Fitting an antibody to a basic patch on pyridoxamine 5'-phosphate oxidase

The site on this gammaproteobacterial pyridoxamine 5'-phosphate oxidase posed a mixed chemical problem. Flexible, positively charged lysines and arginines lay beside an acidic glutamate and nonpolar patches of helix and strand, so a binder faced both groups that are costly to strip of water and groups that are readily buried.

Target sequence: MPKRMSISERESFLSEVQVGIVGIDEKKRSPRIVPLWYSFDPNIGITIIVKESSKKLKLLKLAMRFSICVQKATLPYKHVSVQGPIVDIRPCDDLIDLSKMVYRYMGDVAGTEYLNERSPEKSVVLVMKPEKWITADYT

Starting antibody Fv: VH: QVQLVQSGAEVKKPGASVKVSCKASGYTFTIYGMNWVRQAPGQGLEWMGNIDPSSGTANYNEKFKNRVTMTRDTSTSTVYMELSSLRSEDTAVYYCARSADKIFEYWGQGTLVTVSS VL: DIVMTQSPDSLAVSLGERATINCKSSQSLFDSELGENLVTWYQQKPGQPPKLLIYWADRQFSGVPDRFSGSGSGTDFTLTISSLQAEDVAVYYCQNSLKPPYTFGGGTKVEIK

The two are predicted to dock like this:
């Protein structure tokens, strides 16, 4: 029987470096499901970065909500699903927003190389305020 | 909450110009396009043009290209539409409308511009 | 310019009955990159600005009642109100959202019979 996570447990789990599976409502269609890098801060919420020209951004702007599921793919299994309204959409600053995300997932050395070699392109930051949680811990 | 609040009604003589403002609040101003649509009394909707608030780049319906100017002020989150060389046919309610990728989700309350001799 | 032709110009429907509004475009509104038909529908009540109902031909905007649905592809599009309510008395407009100028249809006035 899985256990529900406490507030501190689910926040700690979201702070671990794992790919988030983002669900975006398409209305009259199955939700779009896409793996994304994310960050979490309990005072800010869940942050994702998407390309300005993407269909993902168009869908997110029209829905103004998303879901994210984060899982541990090895035993013992754990997962956290959280959904809520998008509360901020703004242009991505490569030095502030993108670099923090890149260093989170790649670390200092690989992250620095990635940022130095990447082709510039416009991106958008979206912040979701967690509203509903579904958690499971199979420990 | 998204709000678009337009300036008040105007009465103008033929040949004059009018400048209508649209003040946005409740969202990041530079992320969404802003459109202007007019509606003559008892008539349908007519798209006049749009502006990208981040760059200030405007695109105009060719019908108005030589008479319309769209500008913005990012410090006040305000878009302006100026229509010059007014004629009686320009009597209409002028709407601003925010767009997410060419879909006009939220509209201002409208500004009646009356052109009469 | 893409011409949007609505029919009928006006429509009287009994409460609780189905209302059907047609819109034809002079060229295809299918965007192959997005995989969507870029037709948008608006409702306008007297003295009010238009309100968004349907985007991409068949997607309901947030807060729009389920009785409003869109369908169609290419050049032929339909707005359906499955069970007309008193508050649905309005003029309905389709719009080309594919490319500028973003032209509107002439409107369809819906009244209670």
């Amino acid at each position: 029987m899985p256990k529900r996570m406490s507030i501190s447990e689910r926040e700690s789990f979201l702070s671990e470096v794992q790919v988030g599976i983002v669900g975006i409502d398409e209305k009259k269609r199955s939700p779009r499901i896409v793996p994304l890098w994310y960050s979490f801060d309990p005072n800010i919420g869940i942050t994702i970065i998407v390309k300005e020209s993407s269909k993902k951004l168009k869908l997110l702007k029209l829905a103004m909500r998303f879901s994210i599921c984060v899982q541990k793919a090895t035993l013992p299994y754990k997962h956290v699903s959280v959904q809520g309204p998008i509360v901020d959409i703004r242009p991505c600053d490569d030095l502030i927003d993108l670099s923090k995300m890149v260093y989170r997932y790649m670390g200092d050395v690989a992250g620095t190389e990635y940022l130095n070699e990447r082709s510039p392109e416009k991106s958008v930051v979206l912040v979701m305020k967690p509203e509903k949680w579904i958690t499971a811990d199979y420990t | 909450q998204v709000q678009l609040v337009q300036s008040g009604a105007e009465v103008k003589k033929p040949g004059a110009s009018v400048k209508v403002s649209c003040k946005a609040s409740g969202y990041t101003f530079t992320i969404y396009g802003m459109n202007w649509v007019r509606q003559a009394p008892g008539q349908g909707l007519e798209w006049m043009g749009n502006i990208d608030p981040s760059s200030g780049t405007a695109n105009y319906n060719e019908k108005f290209k030589n008479r319309v100017t769209m500008t913005r002020d990012t410090s006040t989150s305000t878009v302006y539409m100026e229509l010059s060389s007014l004629r009686s046919e320009d009597t209409a309610v002028y709407y601003c409308a925010r767009s997410a990728d060419k879909i006009f989700e939220y509209w201002g309350q409208g500004t009646l511009v009356t052109v009469s001799s | 310019d893409i011409v949007m032709t609505q029919s009928p110009d006006s429509l009287a429907v009994s409460l609780g009955e189905r209302a059907t509004i047609n819109c034809k475009s002079s060229q295809s509104l299918f965007d192959s990159e997005l995989g969507e038909n870029l037709v948008t529908w608006y409702q306008q009540k007297p003295g009010q600005p238009p309100k968004l109902l349907i985007y991409w031909a068949d997607r309901q905007f947030s807060g729009v009642p389920d009785r409003f649905s869109g369908s169609g592809s290419g050049t032929d599009f339909t707005l359906t109100i499955s069970s007309l309510q008193a508050e649905d008395v309005a003029v309905y407009y389709c719009q080309n959202s594919l490319k500028p100028p973003y032209t509107f249809g002439g409107g369809t006035k819906v009244e209670i019979k």

All structures and binding effects here, however plausible, were predicted rather than measured. Numbering is sequential along each chain; binder residues are marked heavy or light, and the rest belong to the target.

In round 1, the variant with heavy tyrosine 32 to proline had a greatly weakened predicted interaction. Heavy Tyr32 had rested against target Lys61, but the variant gave no reliable pose. Proline removes the aromatic ring and constrains the backbone, and either change may have been responsible.

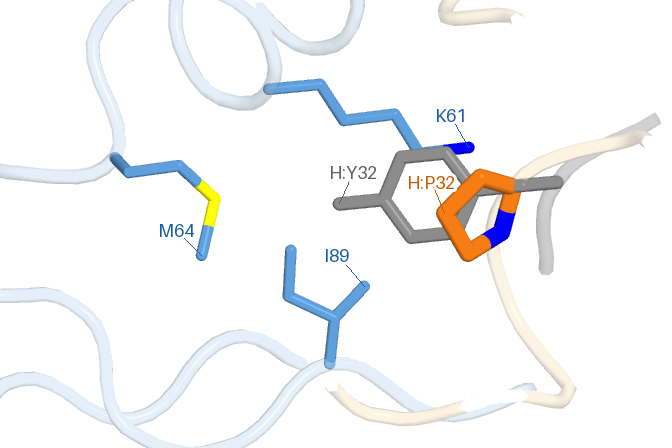
Heavy tyrosine 32 to proline near target Lys61, Met64 and Ile89, with the old side chain gray, the new one orange and target residues blue. These views use one predicted model apiece and draw its polar contacts as dashes; the text counts only contacts that most of the models share.

Round 2, light glutamate 36 to aspartate, left predicted binding about as it was. The shorter acid kept the salt bridge to target Lys55 and added one to Arg29, while remaining near the like charge of Glu26. The extra pairing brought no evident benefit, and the starting sequence remained the working design.

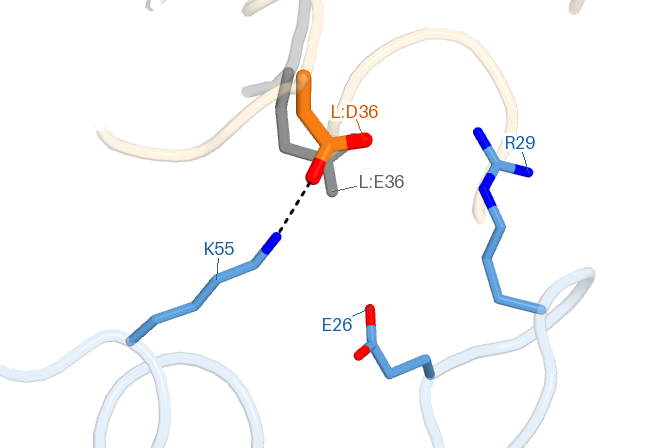
Light glutamate 36 to aspartate, with target Glu26, Arg29 and Lys55.

Following heavy tyrosine 32 to asparagine and light arginine 59 to tryptophan in round 3, the antibody was predicted to bind far more weakly. Heavy Tyr32 had contacted target Lys61, and light Arg59 had hydrogen-bonded to the backbone of Glu26 and Lys27. The variant could not be placed with confidence, and neither edit could be blamed alone.

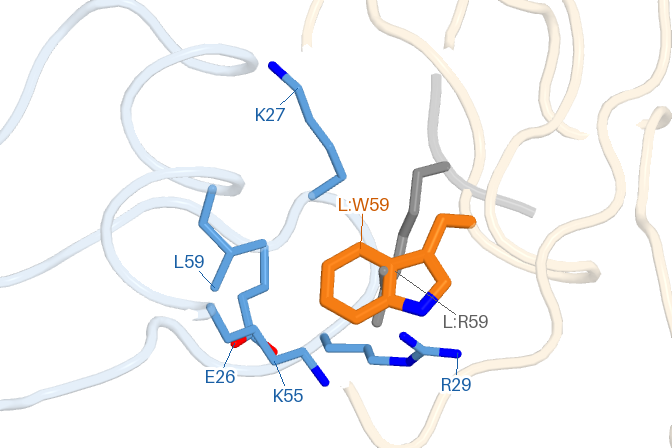
Light arginine 59 to tryptophan, near target Glu26, Lys27 and Arg29.

Round 4 introduced heavy alanine 100 to methionine, and the result was no real shift in computed binding. Methionine extended the contact with target Lys61 to Lys58 and Leu62, while heavy Thr28 lost its packing against Arg90. Gain and loss may have cancelled, and the edit was not kept.

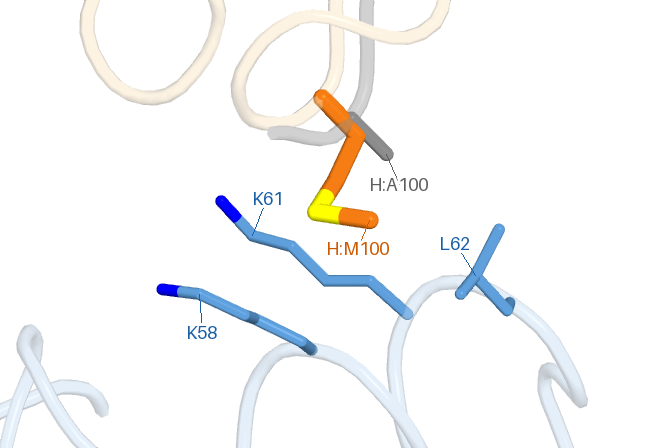
Heavy alanine 100 to methionine, with target Lys58, Lys61 and Leu62.

In round 5, the sequence containing heavy isoleucine 31 to methionine was predicted to bind more tightly. Both residues made a backbone hydrogen bond to target Lys61 and lay against Ile89, Arg90, Pro91 and Val124. The flexible, unbranched methionine perhaps fitted this largely nonpolar patch better, and light Ser62 also gained a hydrogen bond to Lys27. This became the working design.

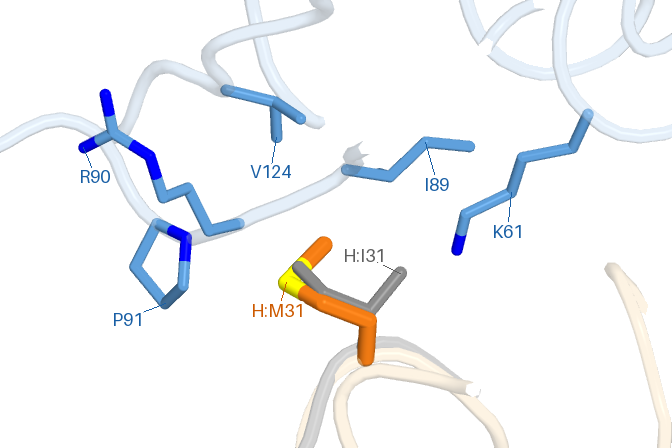
Heavy isoleucine 31 to methionine, with target Lys61, Ile89, Arg90, Pro91 and Val124.

In the round 6 variant, with heavy threonine 30 to tryptophan and light serine 62 to lysine, the modelled interaction was greatly weakened. Heavy Thr30 had grazed target Pro91, and light Ser62 had hydrogen-bonded to Lys27. No dependable pose emerged, though excess bulk or a new positive charge beside Lys27 would be plausible causes.

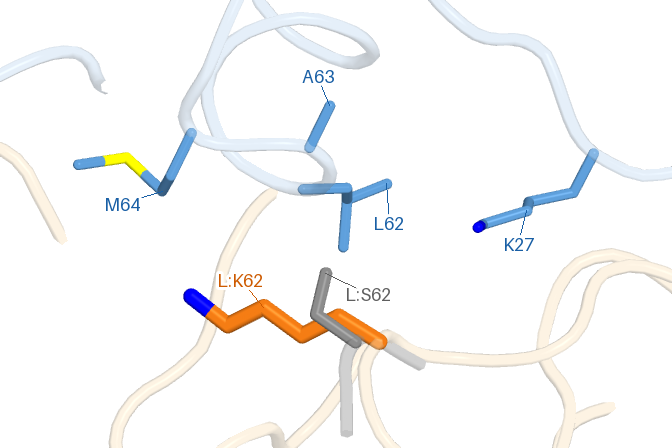
Light serine 62 to lysine, near target Lys27, Leu62, Ala63 and Met64.

Round 7, heavy threonine 30 to isoleucine with heavy glutamate 105 to aspartate, strengthened predicted binding. Heavy Ile30 packed against target Pro91, which threonine had only brushed, although heavy Ala100 eased away from Lys61. Neither acid at heavy 105 made steady contact with the target. The nonpolar pairing with proline offered an explanation, but the edits were not tested separately, and both entered the working design.

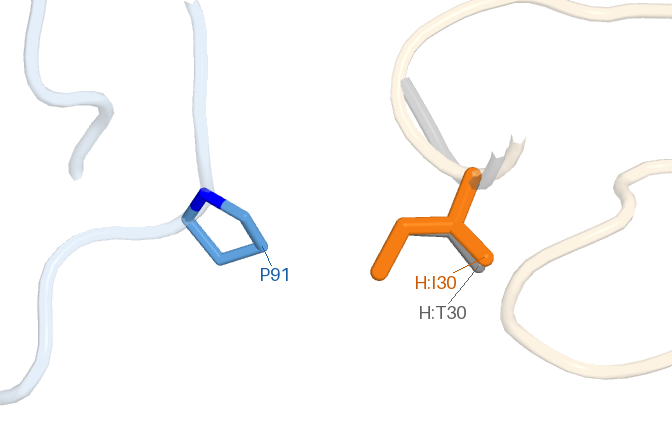
Heavy threonine 30 to isoleucine, beside target Pro91.

After light leucine 34 to glutamine and light aspartate 58 to glutamine in round 8, the antibody was expected to bind much more weakly. Light Gln34 kept the backbone hydrogen bond to target Lys55 but traded packing against Lys55 and Lys58 for a hydrogen bond to Lys58. Light Gln58 gave up the salt bridge to Arg29, and light Ser62 lost its bond to Lys27. A new bridge from light Glu36 to Arg29 apparently could not compensate.

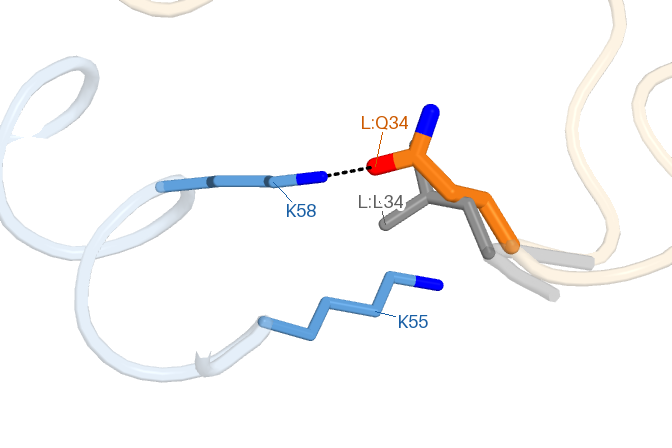
Light leucine 34 to glutamine, with target Lys55 and Lys58.

Introducing heavy methionine 31 to tryptophan and light aspartate 58 to tryptophan in round 9 brought a steep decline in predicted binding. There was no trustworthy pose from which to read new contacts. A rigid indole may have crowded the patch around target Pro91 that held methionine, while the other edit removed the charge paired with Arg29.

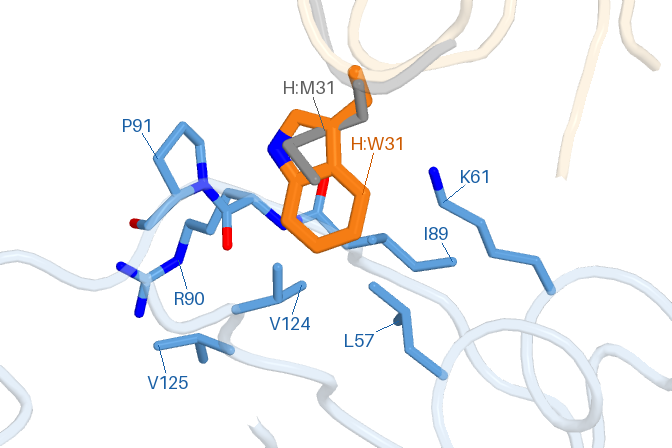
Heavy methionine 31 to tryptophan, overlaid on the earlier design's pose near target Lys61, Ile89, Pro91 and Val124.

The round 10 sequence, containing heavy tyrosine 32 to tryptophan and light arginine 59 to lysine, bound more loosely in the prediction. Heavy Trp32 reached beyond target Lys61 to Met64 and Ile89. Light Lys59, however, lacked the backbone hydrogen bond and salt bridge that arginine by then made with Glu26, and still sat near Arg29. Arginine's broad guanidinium group may have mattered beyond its charge, although the paired edit left this uncertain.

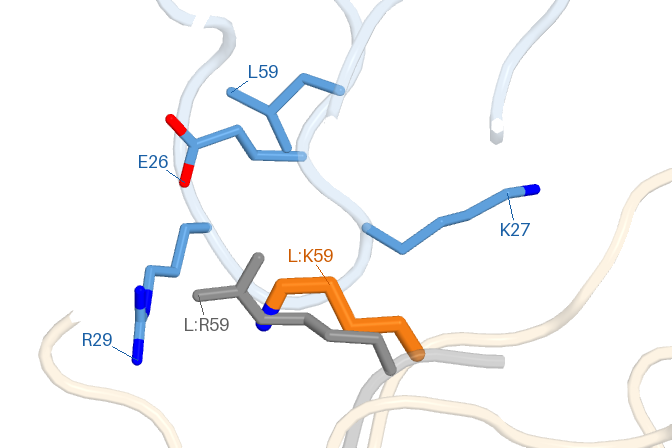
Light arginine 59 to lysine, with target Glu26, Lys27, Arg29 and Leu59.

In round 11, with light glutamate 36 to aspartate and light leucine 38 to phenylalanine, the computed interaction was weakened. Light Asp36 again bridged to target Arg29 and Lys55, but lost glutamate's packing on Lys55, and light Gln60 lost contact with Lys28. Neither residue at light 38 steadily touched the target. Because aspartate alone had been neutral in an earlier design, an indirect effect of phenylalanine was possible, but the contacts did not settle it.

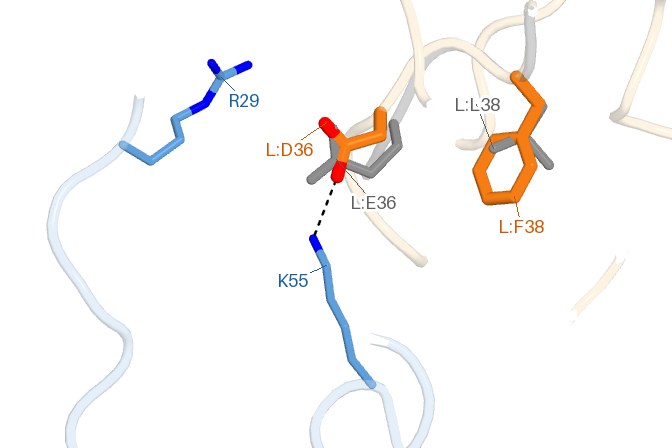
Light glutamate 36 to aspartate and light leucine 38 to phenylalanine, with target Arg29 and Lys55.

Round 12, heavy isoleucine 30 to phenylalanine, sharply weakened predicted binding. The ring lay against target Pro91 as isoleucine had; elsewhere, heavy Ala100 gained contact with Leu62 and light Ser62 lost its bond to Lys27. These changes hardly explained so large a decline, though a poor fit for aromatic rings here would agree with round 6.

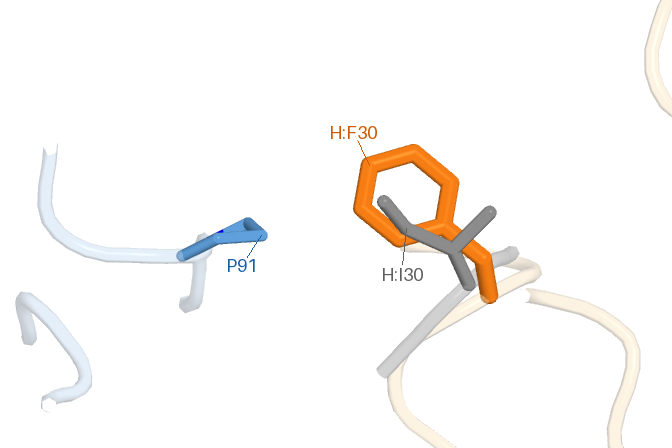
Heavy isoleucine 30 to phenylalanine, beside target Pro91.

Following light aspartate 58 to leucine and light serine 62 to proline in round 13, modelled binding was far weaker. The salt bridge to target Arg29 and the hydrogen bond to Lys27 gave way to glancing contacts. Nonpolar side chains cannot replace such bonds, which probably made them poor partners for this charged loop.

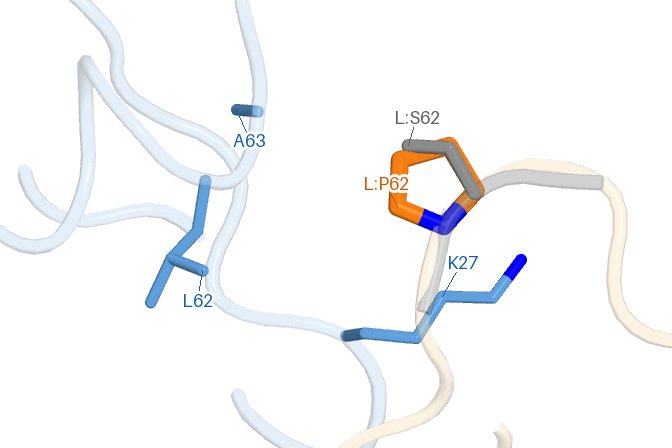
Light serine 62 to proline, with target Lys27, Leu62 and Ala63.

Round 14 introduced heavy methionine 31 to valine and light arginine 59 to tyrosine, and predicted binding declined. The shorter heavy Val31 no longer reached target Val124. Light Tyr59 hydrogen-bonded to Glu26 and Arg29 but could not keep the salt bridge to Glu26, and light Gln60 and light Ser62 lost their contacts with the same loop. Either edit could have contributed, and the round 7 sequence remained the working design.

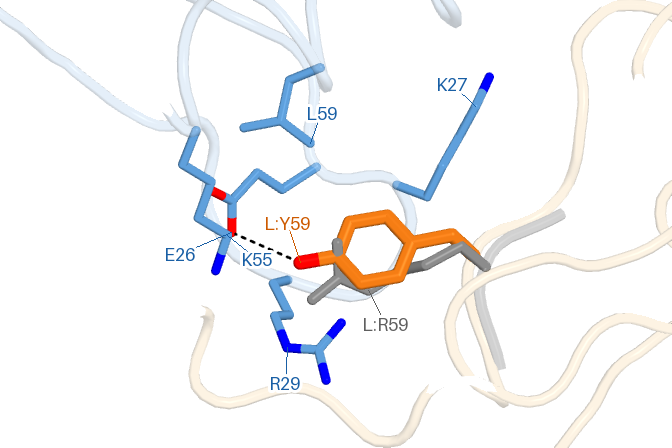
Light arginine 59 to tyrosine, near target Glu26, Lys27, Arg29 and Leu59.

In round 15, the sequence containing heavy alanine 100 to valine and light serine 62 to asparagine was predicted to bind more tightly. Heavy Val100 settled against target Lys61 and Leu62, which alanine had only skimmed. Light Asn62 kept the hydrogen bond to Lys27 and added one to the backbone of target Leu62. Together these gains seemingly outweighed a lost salt bridge between heavy Asp101 and Lys58, and both edits were kept.

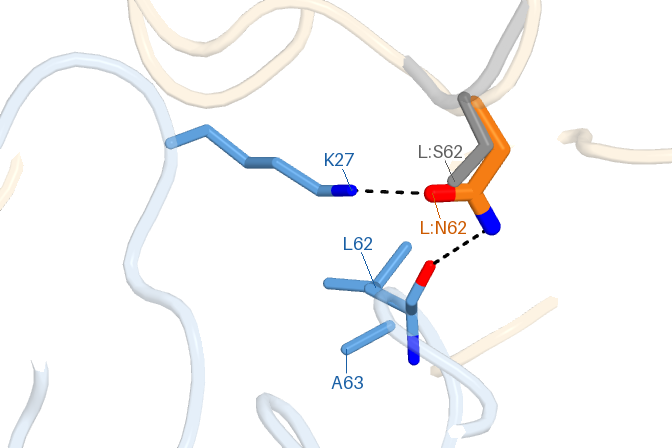
Light serine 62 to asparagine, with target Lys27, Leu62 and Ala63.

This was the best design overall, with a confidently modelled interface and far better predicted binding than the start. It carried heavy Ile30, heavy Met31, heavy Val100, heavy Asp105 and light Asn62.

Final sequence: VH: QVQLVQSGAEVKKPGASVKVSCKASGYTFIMYGMNWVRQAPGQGLEWMGNIDPSSGTANYNEKFKNRVTMTRDTSTSTVYMELSSLRSEDTAVYYCARSVDKIFDYWGQGTLVTVSS VL: DIVMTQSPDSLAVSLGERATINCKSSQSLFDSELGENLVTWYQQKPGQPPKLLIYWADRQFNGVPDRFSGSGSGTDFTLTISSLQAEDVAVYYCQNSLKPPYTFGGGTKVEIK

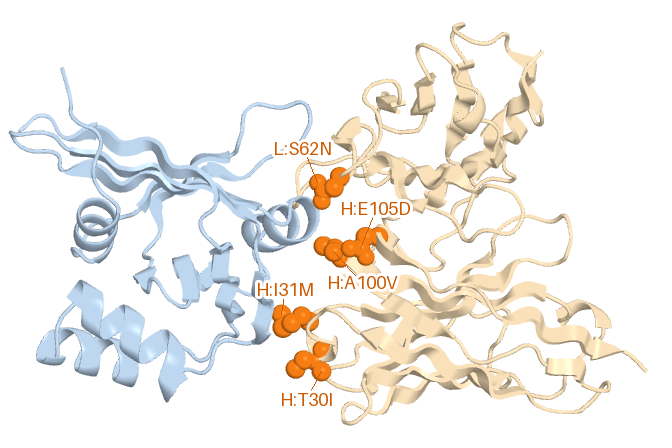
The whole final complex, with the target pale blue, the binder pale orange and side chains that differ from the start as orange spheres.

On the heavy chain, the predictions favored moderately sized nonpolar side chains: isoleucine at 30 against target Pro91, methionine at 31 reaching Val124, and valine at 100 against Lys61 and Leu62, with tyrosine retained at 32. Only the methionine's benefit was isolated. Heavy Ile103, light Leu34, light Tyr55 and light Trp56 covered the target helix, where lysine stems as well as leucines offered packing surface.

Facing the charged loop, the predictions favored specific polar partners on the light chain: aspartate at 58 for target Arg29, arginine at 59 for Glu26, and a small, neutral hydrogen-bonding residue at 62 for Lys27, alongside an acid at 36 for nearby Lys55. They argued, mostly through paired edits, against aromatic bulk at heavy 30 or 31, proline at heavy 32 or light 62, lysine at light 62, and giving up the salt bridges at light 58 and 59.